# Fitting an antibody Fv to the surface of ArsR

How do you cover a surface that mixes charged side chains with small, nonpolar ones? This site on the bacterial regulatory protein ArsR sets arginines and carboxylates among alanines and prolines, on helices and their adjoining loops. A binder has to bury the nonpolar patches while leaving each charge either water or a suitable partner.

Target sequence: MATDPLSLTFAALADPTRRAILARLADGPATVKELSAPFAMTGPAVSKHLKVLERAGLICRGRDAQWRPCTLDAAPLRQVAEWAEPYRRFWMR

Starting Fv: VH: EVQLQQPGPVLVKPGPSVKISCKASGFSINYYGIHWVKQSHGKSLEWIGLVYSIGSPAYYNQQFKGKATLTVDTSSSTAYMDLNSLTSEDSAVYYCTRLWRLGLDEAVWGTGTTVTVSS VL: QIVLTQSPALMAASPGEKVTITCSVSSSVDSKYLHWYQQKSETSPKPWIYGASNLASGVPVRFSGSGSGTSYSLTISSMEAEDAATYYCQQNYSSPVTFGGGTKLEIK

All structures and binding outcomes here are computed predictions, and none has been checked by measurement. H: and L: mark the binder's heavy and light chains, numbered sequentially, and unprefixed residues belong to ArsR. Each candidate is built on, and compared with, the best design so far, called the template.

## H:Y52R/H:Y59L

For H:Y52R/H:Y59L, the predicted binding verdict is strongly unfavorable. In the template's CDR-H2, H:Tyr52 rests on Ala23 and Arg24 and hydrogen-bonds to their backbone and to Asp27, while H:Tyr59 covers Arg24 and Pro38. Losing both rings probably undoes much of this, though the candidate cannot be placed reliably on the target.

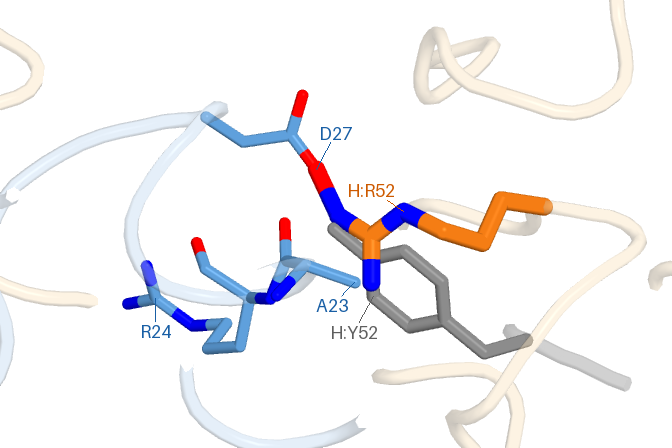
H:Y52R beside Ala23, Arg24 and Asp27, with the old side chain gray, the new one orange and target residues blue. These views use one predicted model apiece and draw its polar contacts as dashes; the discussion ignores those that don't recur across predictions.

## L:Y93K/L:S95Q

Carrying L:Y93K/L:S95Q, the modelled complex appears less stable than the template. In CDR-L3, L:Tyr93 lies against Pro29, and L:Ser95 just grazes Glu34. The new pose is uncertain, but a flexible, charged lysine is plausibly a poorer partner for proline than an aromatic face.

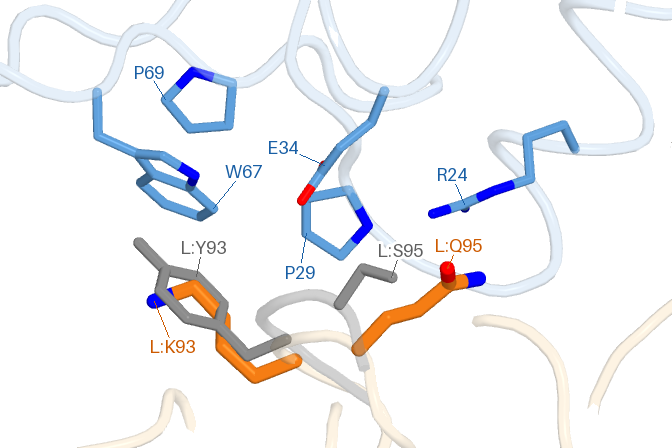
L:Y93K/L:S95Q with Arg24, Pro29, Glu34, Trp67 and Pro69.

## H:A58M/H:W100K

H:A58M/H:W100K is predicted to roughly preserve affinity, and the template stays. H:Met58 only brushes Pro38, as the alanine does, and neither residue at H:100 in CDR-H3 holds a target contact. H:Leu50 settles against Asp27, with no evident net benefit.

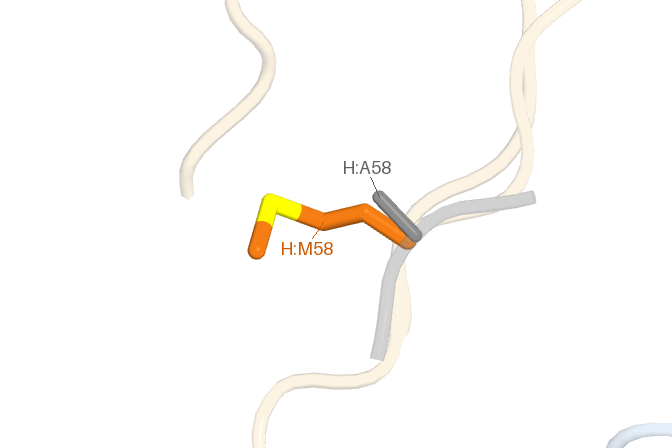
H:A58M, with no target residue near enough to draw.

## H:Y59L

For H:Y59L alone, the computed verdict on binding is strongly unfavorable. No dependable pose emerges, but this candidate isolates the tyrosine. Its broad ring can lie against both Arg24 and Pro38, which a shorter, branched leucine probably cannot manage.

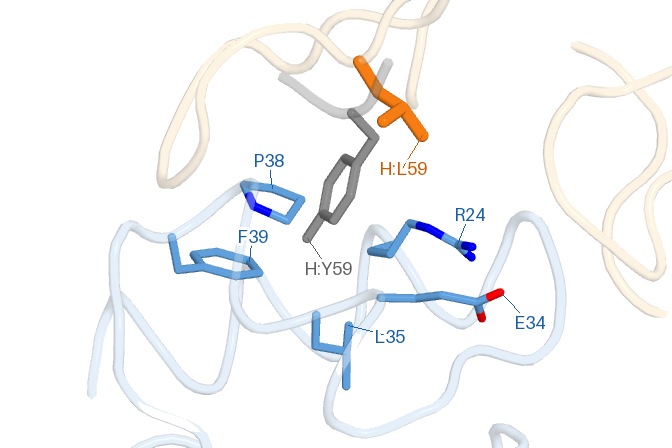
H:Y59L among Arg24, Glu34, Leu35, Pro38 and Phe39.

## H:Y59N/H:L102V

With H:Y59N/H:L102V, the predicted complex looks far less stable than the template. A small amide replaces the ring over Arg24 and Pro38, and the CDR-H3 side chain touching Leu72 is shortened. The new contacts are unresolved. Losing H:Tyr59 could be explanation enough, although the valine may contribute.

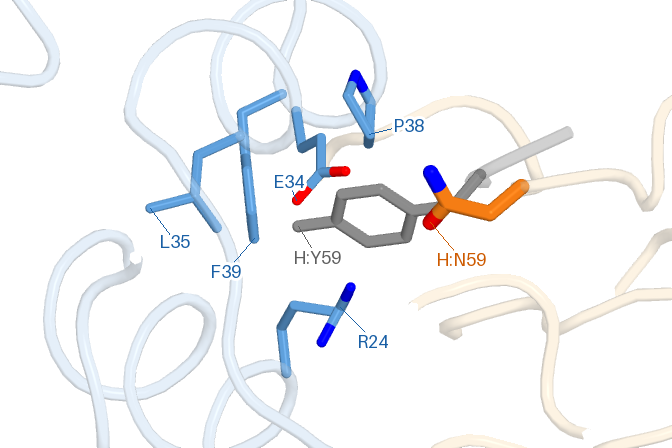
H:Y59N among Arg24, Glu34, Leu35, Pro38 and Phe39.

## H:L50Y/H:Y52L

H:L50Y/H:Y52L is expected to reduce affinity relative to the template. H:Leu50 has only glancing contact with Arg24 and Asp27, and a tyrosine there apparently cannot make up for the ring and hydroxyl removed at H:52. Without a trustworthy pose, that remains an inference.

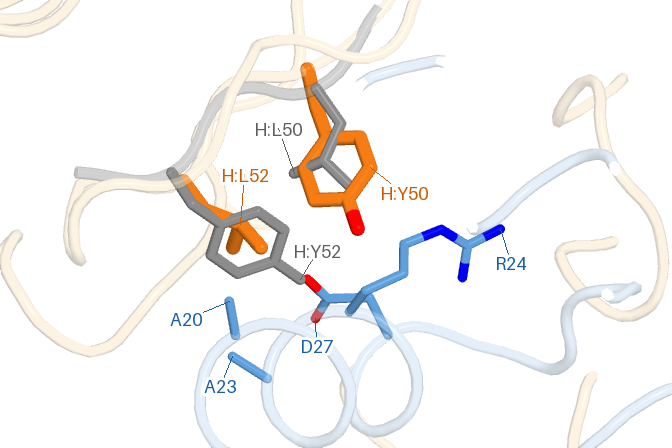
H:L50Y/H:Y52L near Ala20, Ala23, Arg24 and Asp27.

## H:G55L/H:A58V

Looking at H:G55L/H:A58V, the predicted binding verdict is favorable. H:Gly55 makes no lasting contact, whereas H:Leu55 reaches from CDR-H2 to the helical residues Pro16 and Thr17. H:Val58 still only skims Pro38, and H:Leu50 closes onto Asp27. Extra nonpolar burial at H:55 is the likeliest cause, though it is not tested alone. Both changes enter the template.

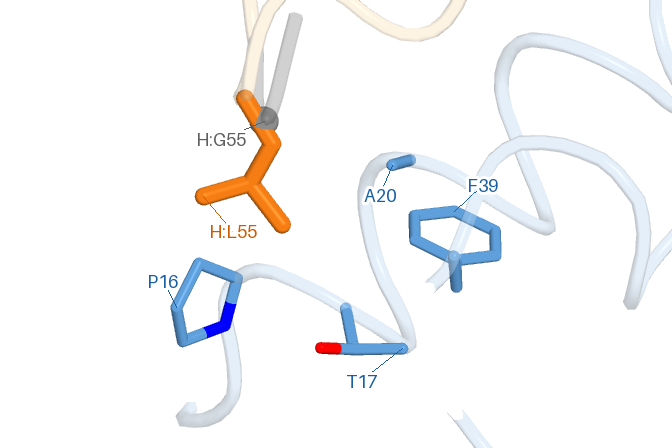
H:G55L with Pro16, Thr17, Ala20 and Phe39.

## H:I54T/H:L102V

Carrying H:I54T/H:L102V, the computed complex appears less stable than the template. H:Ile54 sits against Arg19 and Ala20, but the smaller, more polar threonine loses that hold, and H:Leu55 slips off Thr17. At H:102, packing against Ala26 and Leu72 gives way to a backbone-to-backbone hydrogen bond with Ala26. That bond seemingly does not repay the lost packing.

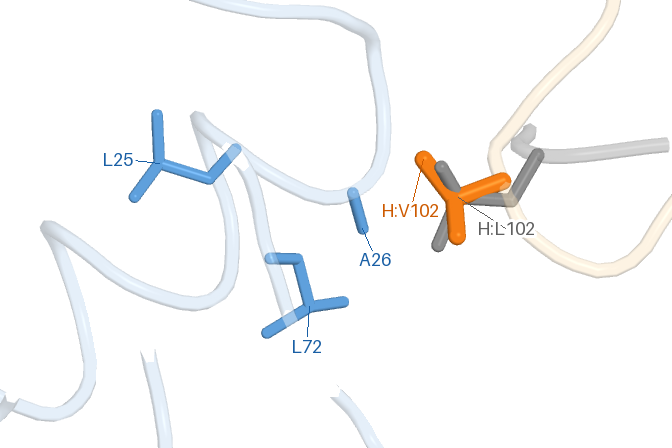
H:L102V beside Leu25, Ala26 and Leu72.

## H:W100F/L:S94G

H:W100F/L:S94G is predicted to enhance affinity, and the pair is kept. Neither position touches ArsR consistently, before or after, so their own contacts do not explain the gain. H:His35 now packs against Asp27, which may reflect an indirect adjustment of the loops.

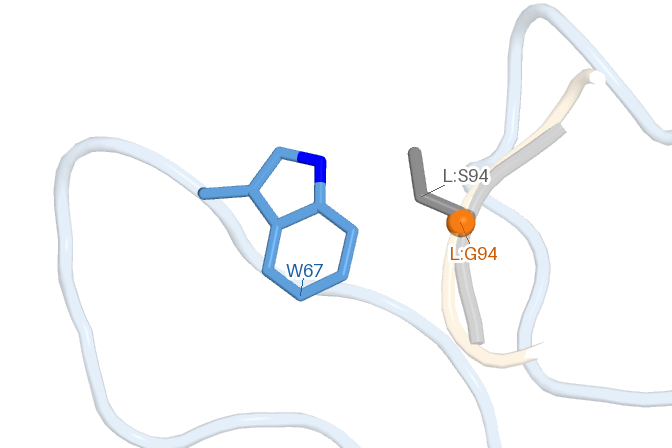
L:S94G near Trp67.

## H:L50W/H:L55F

For H:L50W/H:L55F, the modelled binding verdict is strongly unfavorable. The contact at H:50 moves from Asp27 to Arg24, and H:55 trades Pro16, Thr17 and Phe39 for Ala20. Meanwhile H:Tyr52 loses its packing against Arg24 and its hydrogen bonds to Asp27 and the Ala23 backbone. The added bulk probably pushes that tyrosine out of position.

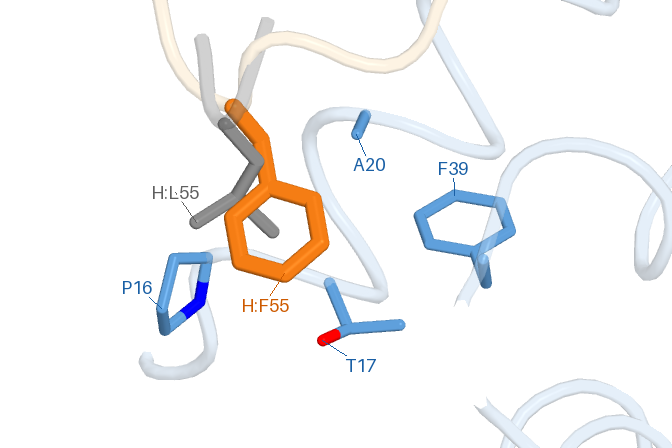
H:L55F with Pro16, Thr17, Ala20 and Phe39.

## H:P57S

With H:P57S, the predicted complex appears more stable and becomes the template. H:Pro57 touches Pro38 and Phe39, while the serine keeps only Pro38. Packing of H:His35 against Asp27 and of L:Tyr93 against Trp67 also disappears, so the contacts do not account for the improvement. Releasing proline's backbone constraint may let CDR-H2 sit with less strain.

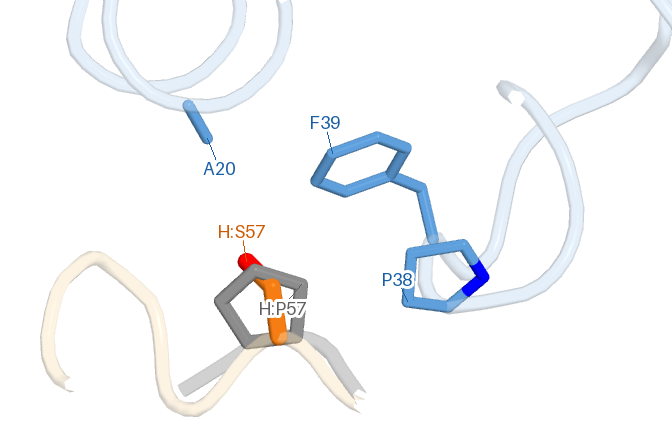
H:P57S beside Ala20, Pro38 and Phe39.

## L:Y93L

L:Y93L is predicted to lower affinity compared with the template. Leucine hardly reaches Pro29, which the tyrosine covers, and L:Tyr33 loses contact with Gly28. Aromatic rings stack well on proline, so this result and the earlier lysine both fit a preference for a flat face at L:93.

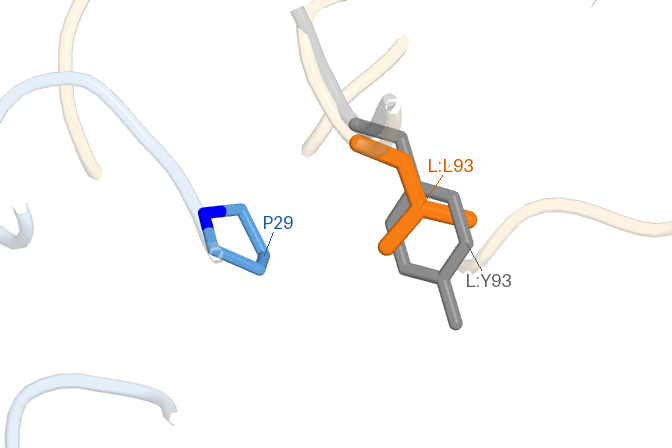
L:Y93L next to Pro29.

## H:H35E/L:Y33W

Looking at H:H35E/L:Y33W, the computed binding verdict is favorable, and both changes carry forward. In CDR-L1, the larger indole keeps Gly28 and Pro29 and adds Asp27, while L:Tyr93 regains Trp67.

In CDR-H1, however, the hydrogen bond from H:His35 to Asp27 is replaced by a close pair of negative charges. Asp27 also loses packing from H:Leu50 and a backbone hydrogen bond from L:Asn92. The tryptophan may outweigh these costs, but neither change is isolated.

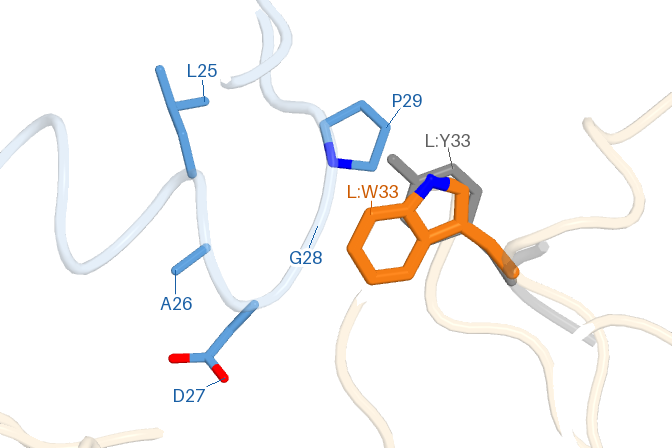
L:Y33W along Leu25, Ala26, Asp27, Gly28 and Pro29.

## L:W33Y/L:N92R

Carrying L:W33Y/L:N92R, the modelled complex appears far less stable than the template. L:Trp33 covers Asp27, Gly28 and Pro29, a stretch that L:Asn92 lightly touches, and the candidate has no convincing pose. Since earlier templates accommodate L:Tyr33, crowding by arginine is a reasonable suspect, alongside loss of the indole.

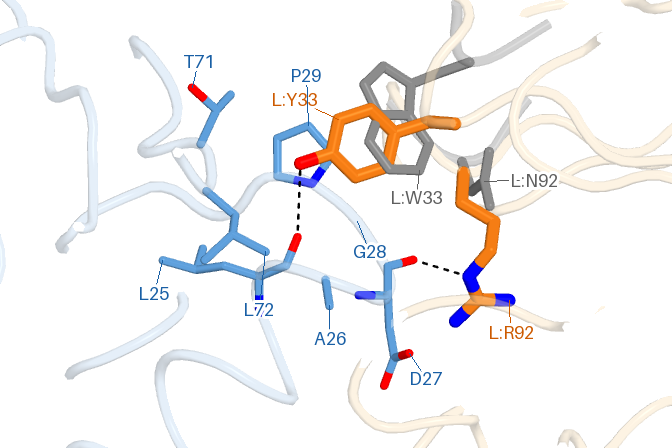
L:W33Y/L:N92R near Leu25 through Pro29, Thr71 and Leu72.

## H:Y52F/L:W33I

H:Y52F/L:W33I is expected to reduce affinity sharply. Phenylalanine lacks the hydroxyl for hydrogen bonding to Asp27 and the Ala23 backbone, and isoleucine offers less surface than the indole spanning Asp27 to Pro29. Either loss could matter, and the new geometry is too uncertain to separate them.

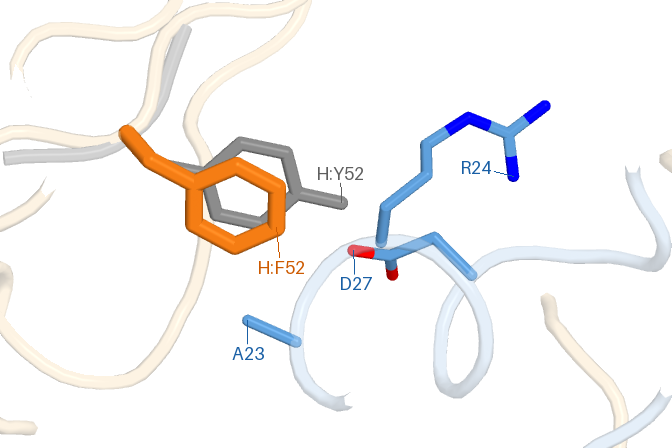
H:Y52F laid onto the template's pose, with Ala23, Arg24 and Asp27.

## H:E35W/L:S95E

For H:E35W/L:S95E, the predicted binding verdict is neutral, so the template stands. H:Trp35 replaces the like-charge pairing at Asp27 with packing, and L:Asn92 recovers its hydrogen bond to that residue's backbone. L:Glu95 forms a salt bridge with Arg24 but, like the serine, lies against Glu34, now bringing two acids together. The gains and penalties may cancel.

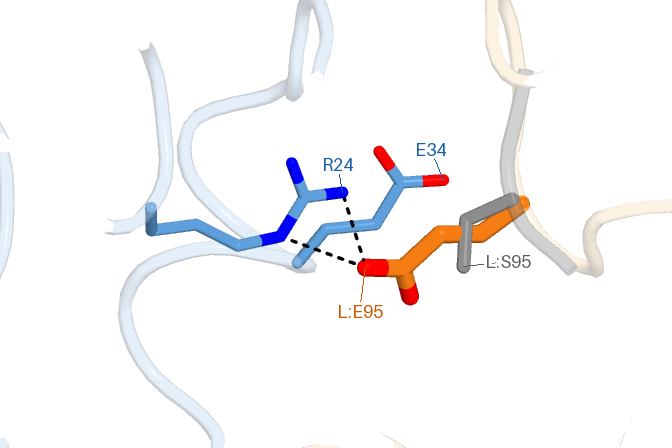
L:S95E with Arg24 and Glu34.

## The resulting Fv

The best design carries H:H35E/H:G55L/H:P57S/H:A58V/H:W100F and L:Y33W/L:S94G. It is predicted to bind far better than the starting Fv, and its interface is modelled with confidence.

Final sequence: VH: EVQLQQPGPVLVKPGPSVKISCKASGFSINYYGIEWVKQSHGKSLEWIGLVYSILSSVYYNQQFKGKATLTVDTSSSTAYMDLNSLTSEDSAVYYCTRLFRLGLDEAVWGTGTTVTVSS VL: QIVLTQSPALMAASPGEKVTITCSVSSSVDSKWLHWYQQKSETSPKPWIYGASNLASGVPVRFSGSGSGTSYSLTISSMEAEDAATYYCQQNYGSPVTFGGGTKLEIK

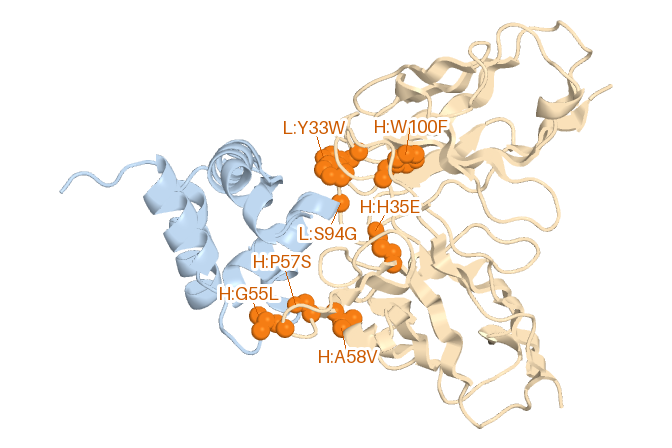
The whole final complex, with ArsR pale blue, the Fv pale orange and side chains that differ from the start as orange spheres.

## What ArsR wants from a binder

The predictions favor an interface built on aromatic side chains. They favor tyrosine at H:52, lying on Ala23 and Arg24 and hydrogen-bonding to Asp27 and the Ala23 backbone, and tyrosine at H:59, covering Arg24, Leu35 and Pro38. On the light chain, L:Tyr93 meets Pro29 and Trp67, and L:Trp33 spans Asp27 to Pro29. Single changes support H:59 and L:93, while the evidence for the other two comes from pairs.

Around these rings, the models favor medium aliphatic side chains at H:54 and H:55, against the helix from Pro16 to Ala20, and serine over proline at H:57. H:Arg101 lies against Ala26 and Asp27 but is never varied, and the preference at H:35 remains unsettled.

They argue against replacing the rings with aliphatic or charged residues, enlarging H:50 and H:55 together, or trimming H:54 and H:102 together. Added charges also need care, because a carboxylate that reaches Arg24 can end up beside Glu34.